The target is a bacterial protein containing a type I restriction-modification DNA specificity domain, and the sequence used here may be just one domain of it.

Target sequence: MFNGEINEPGAGRLNSPSTKMNLSRIFKQHEQLSDINFLTKPFSLSDNPIKISDSVYLLPQYLFLFLKYQVNKPGLMNNIKNNPAVKNVRISIPDITKQYHIISKLNTIIKKIETEKALLYKFSVIYDAISKNSKTG

Starting binder, a 76-residue minibinder: EEEEEEEDLEEIIEEIREAVEIVIRVLENLAYYLFEALFEGGDFDDENFFRFVNFIDRVRKAVRKLLKKKLKKKKK

The site is helical. It follows the target from Lys98 to Ser134, where hydrophobic side chains are interspersed with charged ones, and includes a largely aromatic patch from Tyr62 to Gln70. The binder lays its first helix along this surface, with its second helix alongside.

All structures and effects here are computed, by comparing predicted interfaces, and none is measured. Each mutant carries substitutions in the binder and is compared with the parent sequence, meaning the best design up to that point.

## Mutant 1

Leu30Ser/Phe35Tyr has a neutral predicted effect, so the parent sequence stays. Ser30 gives up leucine's contact with target Ile109. Tyr35 still lies against target Leu65, Tyr69 and Leu106, but loses Tyr62, Phe66, Gln70 and Ile102. The contacts do not explain why these losses are tolerated.

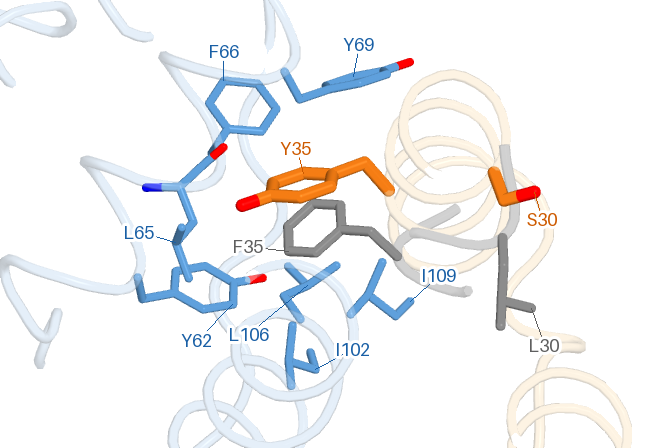
Leu30Ser/Phe35Tyr near target Tyr69, Leu106 and Ile109, with old side chains in gray, new ones in orange and target residues in blue. In every panel, a dashed line is a polar contact in that particular model; some don't hold up in repeat predictions, and the text doesn't count them.

## Mutant 2

Glu3Phe/Leu27Phe/Asp57Phe underperforms in silico. Position 3 has no stable contact in either form. Leu27 sits against target Ile109, Lys112 and Ile113, and the bulkier ring keeps only the isoleucines. Phe57 still touches target Lys112 but cannot form the aspartate's salt bridge. Either loss could be responsible.

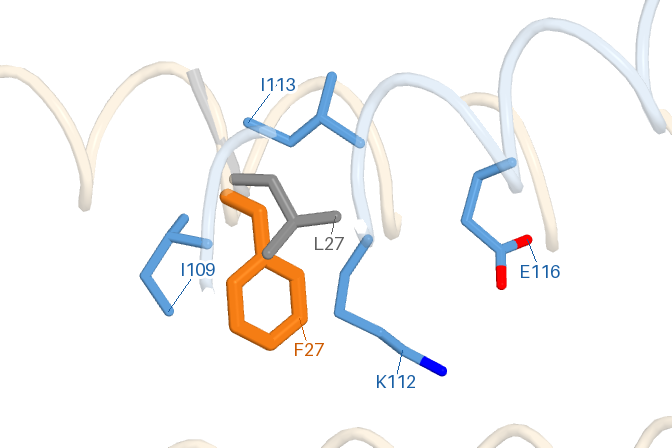
Leu27Phe beside target Ile109, Lys112 and Ile113.

## Mutant 3

Glu3Gln/Leu27Glu is predicted to bind worse. Position 3 again stays clear of the target, which points to position 27. Glu27 retains only target Ile113 and brings a negative charge close to target Glu116, probably adding repulsion to the loss of hydrophobic contact.

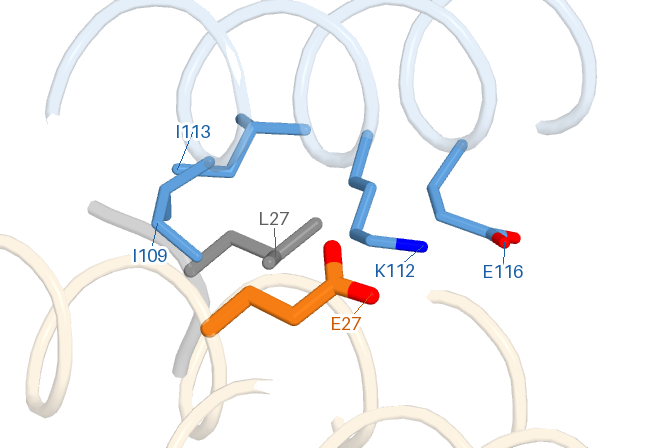
Leu27Glu near target Ile113 and Glu116.

## Mutant 4

For Arg17Val/Leu27Arg/Asp57Leu, the predicted effect is negative. Arg27 forms a salt bridge with target Glu116 but leaves Ile109. The short Val17 keeps target Leu120 while losing Phe123 and Tyr127, and Leu57 drops the salt bridge to target Lys112. The new charge pairing apparently cannot offset these losses.

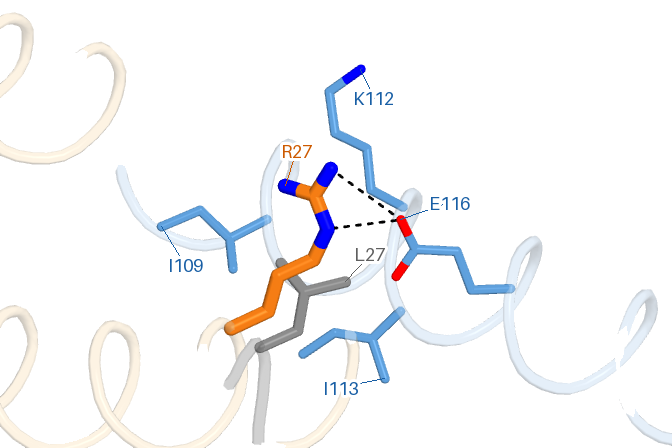
Leu27Arg with target Ile109, Lys112, Ile113 and Glu116.

## Mutant 5

Glu21Lys/Phe44Tyr outperforms the parent sequence in silico, and both substitutions are carried forward. Lys21 rests on target Leu120 as the glutamate did. In the binder's loop, Tyr44 only grazes target Lys105, where Phe44 made a backbone hydrogen bond. Nothing in these contacts accounts for the gain.

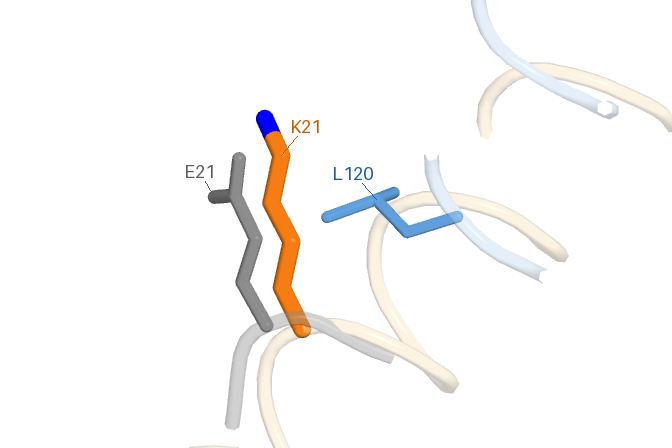
Glu21Lys next to target Leu120.

## Mutant 6

Arg17Met/Phe39Ala is predicted to bind better and becomes the parent sequence. Met17 keeps the arginine's contacts with target Leu120, Phe123 and Tyr127, and touches Ser124 without the former hydrogen bond. A long, uncharged side chain plausibly suits this hydrophobic stretch. Ala39 gives up target Phe66, while binder Glu14 gains a hydrogen bond to target Tyr127. Neither substitution can be credited alone.

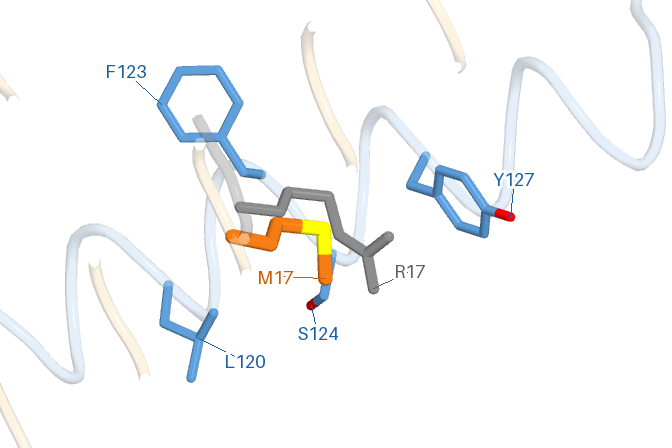
Arg17Met against target Leu120, Phe123, Ser124 and Tyr127.

## Mutant 7

The predicted effect of Val20Gln/Asp46Glu/Arg60Met is positive, and all three enter the parent sequence. Gln20 keeps target Leu120 and exchanges Glu116 and Leu119 for Phe123. Glu46 preserves the salt bridge to target Lys105, and its longer side chain also lies against that lysine. Met60 loses a salt bridge to target Glu116 but removes a positive charge from beside target Lys112. Binder Leu34 also picks up target Leu106 and Ile109. Better packing and less repulsion may both contribute.

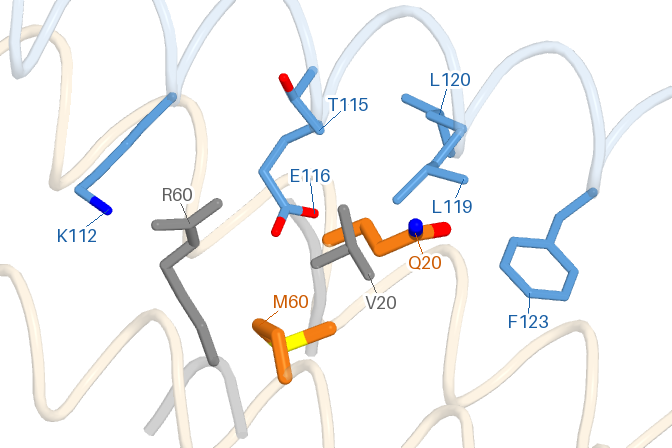
Val20Gln/Arg60Met near target Lys112, Glu116, Leu120 and Phe123.

## Mutant 8

Leu27Gly/Phe35Met underperforms by a wide margin in silico. Met35 reaches the same target residues as the phenylalanine, including Tyr62, Phe66, Tyr69 and Leu106. Gly27 has no side chain to cover target Lys112 and Ile113, and glycine also tends to destabilize helices. That makes it the likelier cause, though the methionine may contribute.

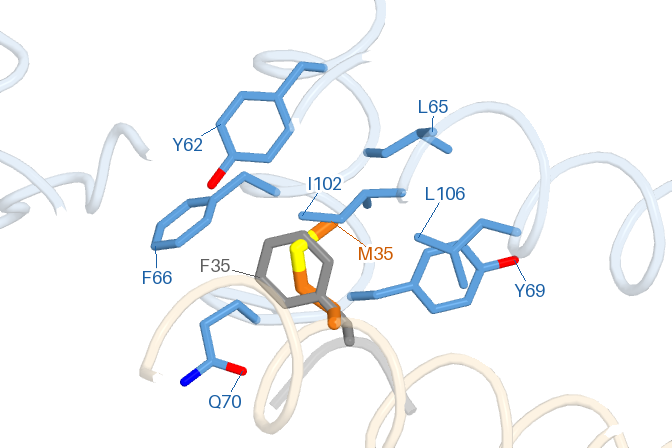
Phe35Met among target Tyr62, Phe66, Tyr69 and Leu106.

## Mutant 9

Leu27Gly/Gly41Glu/Phe49Tyr is predicted to bind far worse. Gly27 again leaves only a faint touch on target Ile109 and Ile113. Glu41 makes no lasting contact from the loop, and Tyr49 keeps target Ile109 while adding Lys105. A large drop with different accompanying substitutions strengthens the inference that glycine is costly at position 27.

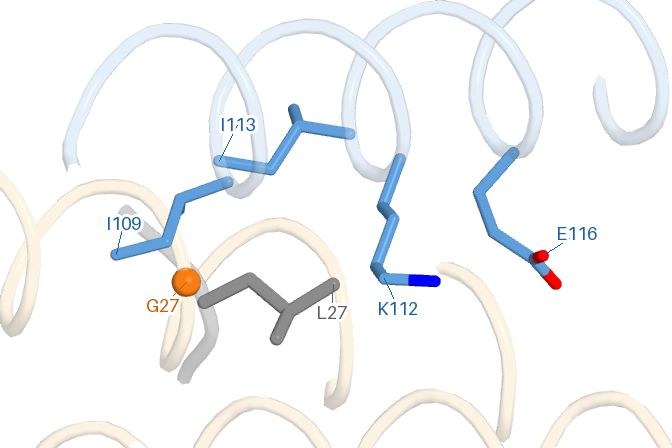
Leu27Gly opposite target Ile109, Lys112 and Ile113.

## Mutant 10

Leu34Ala/Phe35Met/Leu38Val has a negative predicted effect. Ala34 loses the leucine's hold on target Lys105, Leu106 and Ile109. Val38 keeps target Ile102 but loses Lys105 and a backbone hydrogen bond to Lys98. Met35 preserves its neighbors, so the smaller side chains at 34 and 38 may simply leave this end of the site underfilled.

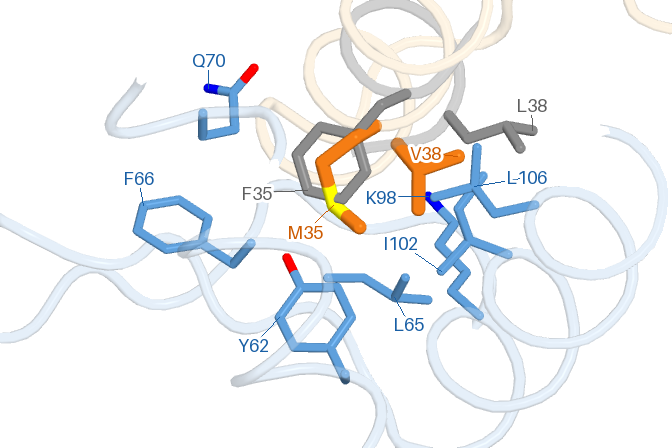
Phe35Met/Leu38Val near target Phe66, Lys98, Ile102 and Leu106.

## Mutant 11

Glu10Asp/Glu14Met performs about as well as the parent sequence in silico and is not adopted. Both positions still touch target Tyr127, although the shorter Asp10 loses Ile130 and the hydrogen bond to Ser131. Those contacts appear dispensable, unless Met14 compensates.

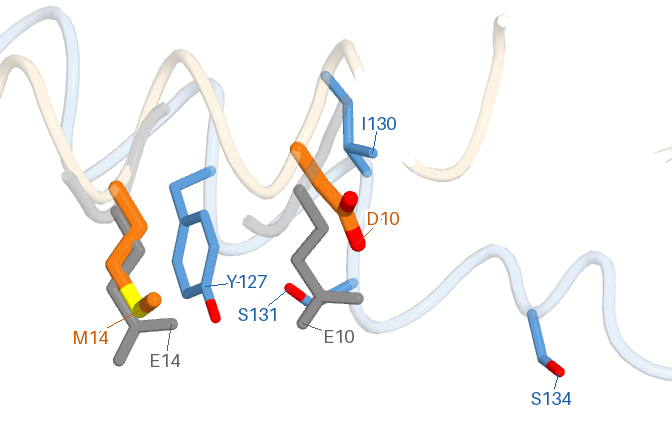
Glu10Asp/Glu14Met beside target Tyr127, Ile130 and Ser131.

## Mutant 12

With Gln20Leu/Phe35Met, the binder is predicted to bind worse. Leu20 adds target Glu116 and Leu119 to the glutamine's contacts, while Met35 this time loses target Leu106. Broader contact at position 20 thus does not ensure a gain. A flexible methionine may fit the aromatic patch less well than a ring, but it is never tested alone.

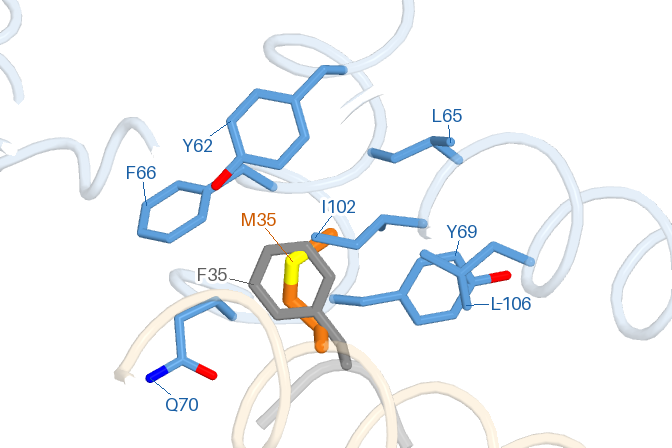
Phe35Met with target Tyr62, Phe66, Tyr69 and Leu106.

## Mutant 13

Glu6Ile/Glu40Ser leaves predicted binding essentially unchanged, and the parent sequence stays. Both glutamate and isoleucine at position 6 merely brush target Ile130 and Ser134. Ser40 loses a marginal contact with target Gln70. Both positions lie at the fringe of the interface, which probably explains the tolerance.

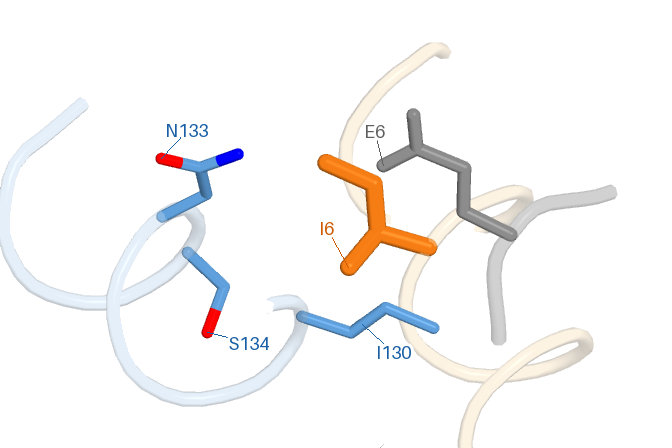
Glu6Ile near target Ile130, Asn133 and Ser134.

## Mutant 14

In silico, Glu10Arg/Leu27Ala underperforms. Arg10 keeps target Tyr127 and Ile130 but not the hydrogen bond to Ser131. Ala27 retains target Ile113 and loses Lys112. Since Mutant 11 loses the same hydrogen bond without penalty, the shortened side chain at 27 is the stronger suspect.

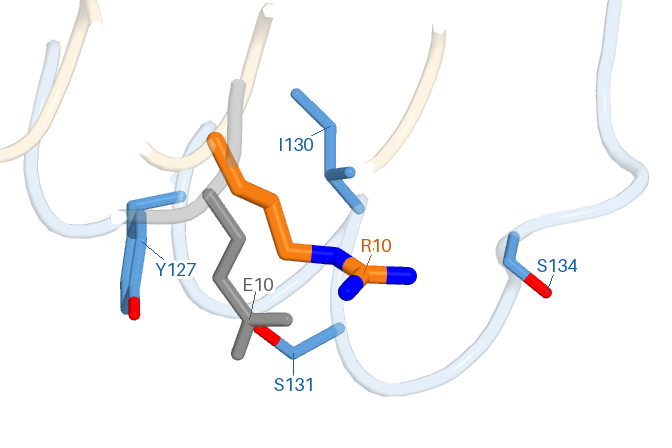
Glu10Arg beside target Tyr127, Ile130 and Ser131.

## Mutant 15

The predicted effect of Val23Leu/Glu46Asp is strongly negative. Leu23 still touches target Glu116, and Asp46 keeps both the contact and the salt bridge with target Lys105. Elsewhere, binder Leu34 loses target Ile109 and binder Phe35 loses target Tyr69. The helix may sit slightly differently, but the contacts at the substituted positions do not explain so large a drop.

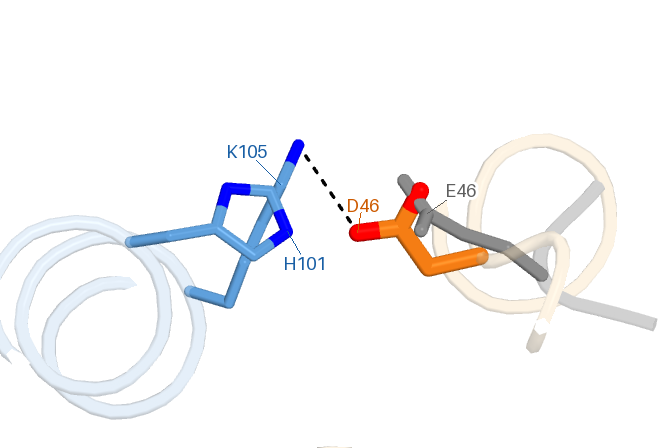
Glu46Asp near target His101 and Lys105.

## Mutant 16

Ile24Met/Ala31Val is predicted to bind about as well as the parent sequence, which is retained. Met24 meets target Glu116 and Lys117 as the isoleucine did, and Val31 extends from target Tyr69 to Ile109 and Ile110. Binder Glu28 meanwhile trades its salt bridge to target Lys117 for a hydrogen bond to Tyr69. The gains and losses may cancel.

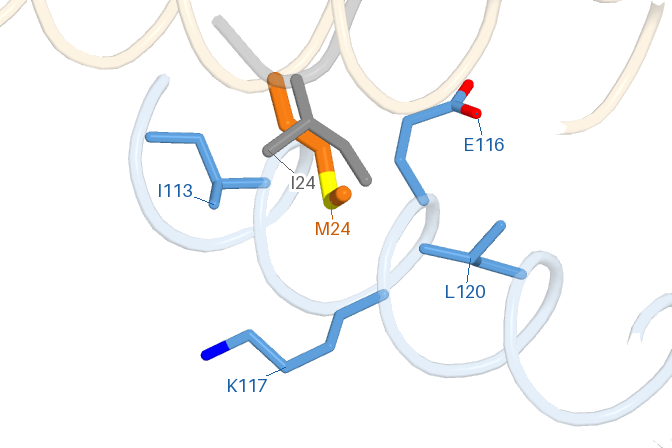
Ile24Met alongside target Glu116 and Lys117.

## Mutant 17

Glu46Tyr/Arg64Met heavily underperforms in silico. Tyr46 still lies against target Lys105 but cannot pair with its charge. Met64 keeps target Phe123 while losing Leu119 and the salt bridge to Glu116. These ion pairs probably help hold the binder's second helix against the target, though their separate contributions are unknown.

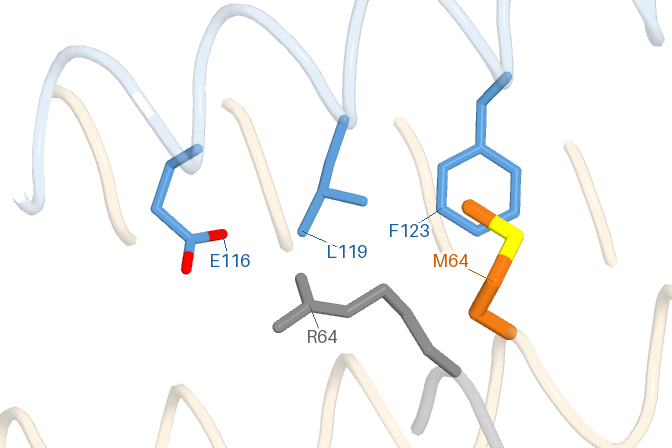
Arg64Met near target Glu116, Leu119 and Phe123.

## The best design

The best design is Mutant 7, which differs from the start by Arg17Met/Val20Gln/Glu21Lys/Phe39Ala/Phe44Tyr/Asp46Glu/Arg60Met. It is predicted to bind far better than the starting binder, with a confidently modelled interface.

Final sequence: EEEEEEEDLEEIIEEIMEAQKIVIRVLENLAYYLFEALAEGGDYDEENFFRFVNFIDRVMKAVRKLLKKKLKKKKK

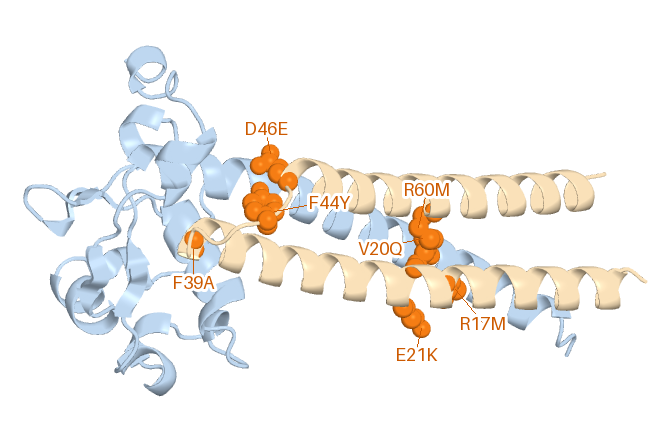
The final complex, with the target in pale blue, the binder in pale orange and side chains that differ from the start as orange spheres.

## What the target wants

The predictions favor a continuous, mostly hydrophobic face on the binder's first helix. The best-supported position is Leu27, against target Lys112 and Ile113: every mutant that makes it aromatic, charged or smaller underperforms, most severely with glycine. Position 35 appears to suit an aromatic ring in the target's Tyr62 to Gln70 patch, with Leu34 and Leu38 covering target Ile102, Lys105 and Leu106. Toward the other end, the favored design places Met17 and Gln20 over target Leu120 and Phe123.

On the second helix, the predictions favor charges that complement the target: Glu46 for target Lys105, Asp57 for target Lys112 and Arg64 for target Glu116, with an uncharged residue at 60. Binder positions 6, 14, 24, 30, 31 and 40 tolerate the substitutions tried.

The changes to avoid, according to the models, are replacing Leu27, shrinking Leu34 and Leu38, putting methionine at 35, removing the salt bridges at 46, 57 and 64, and combining Leu23 with Asp46. Every mutant carries several substitutions, so these preferences for individual positions remain inferences.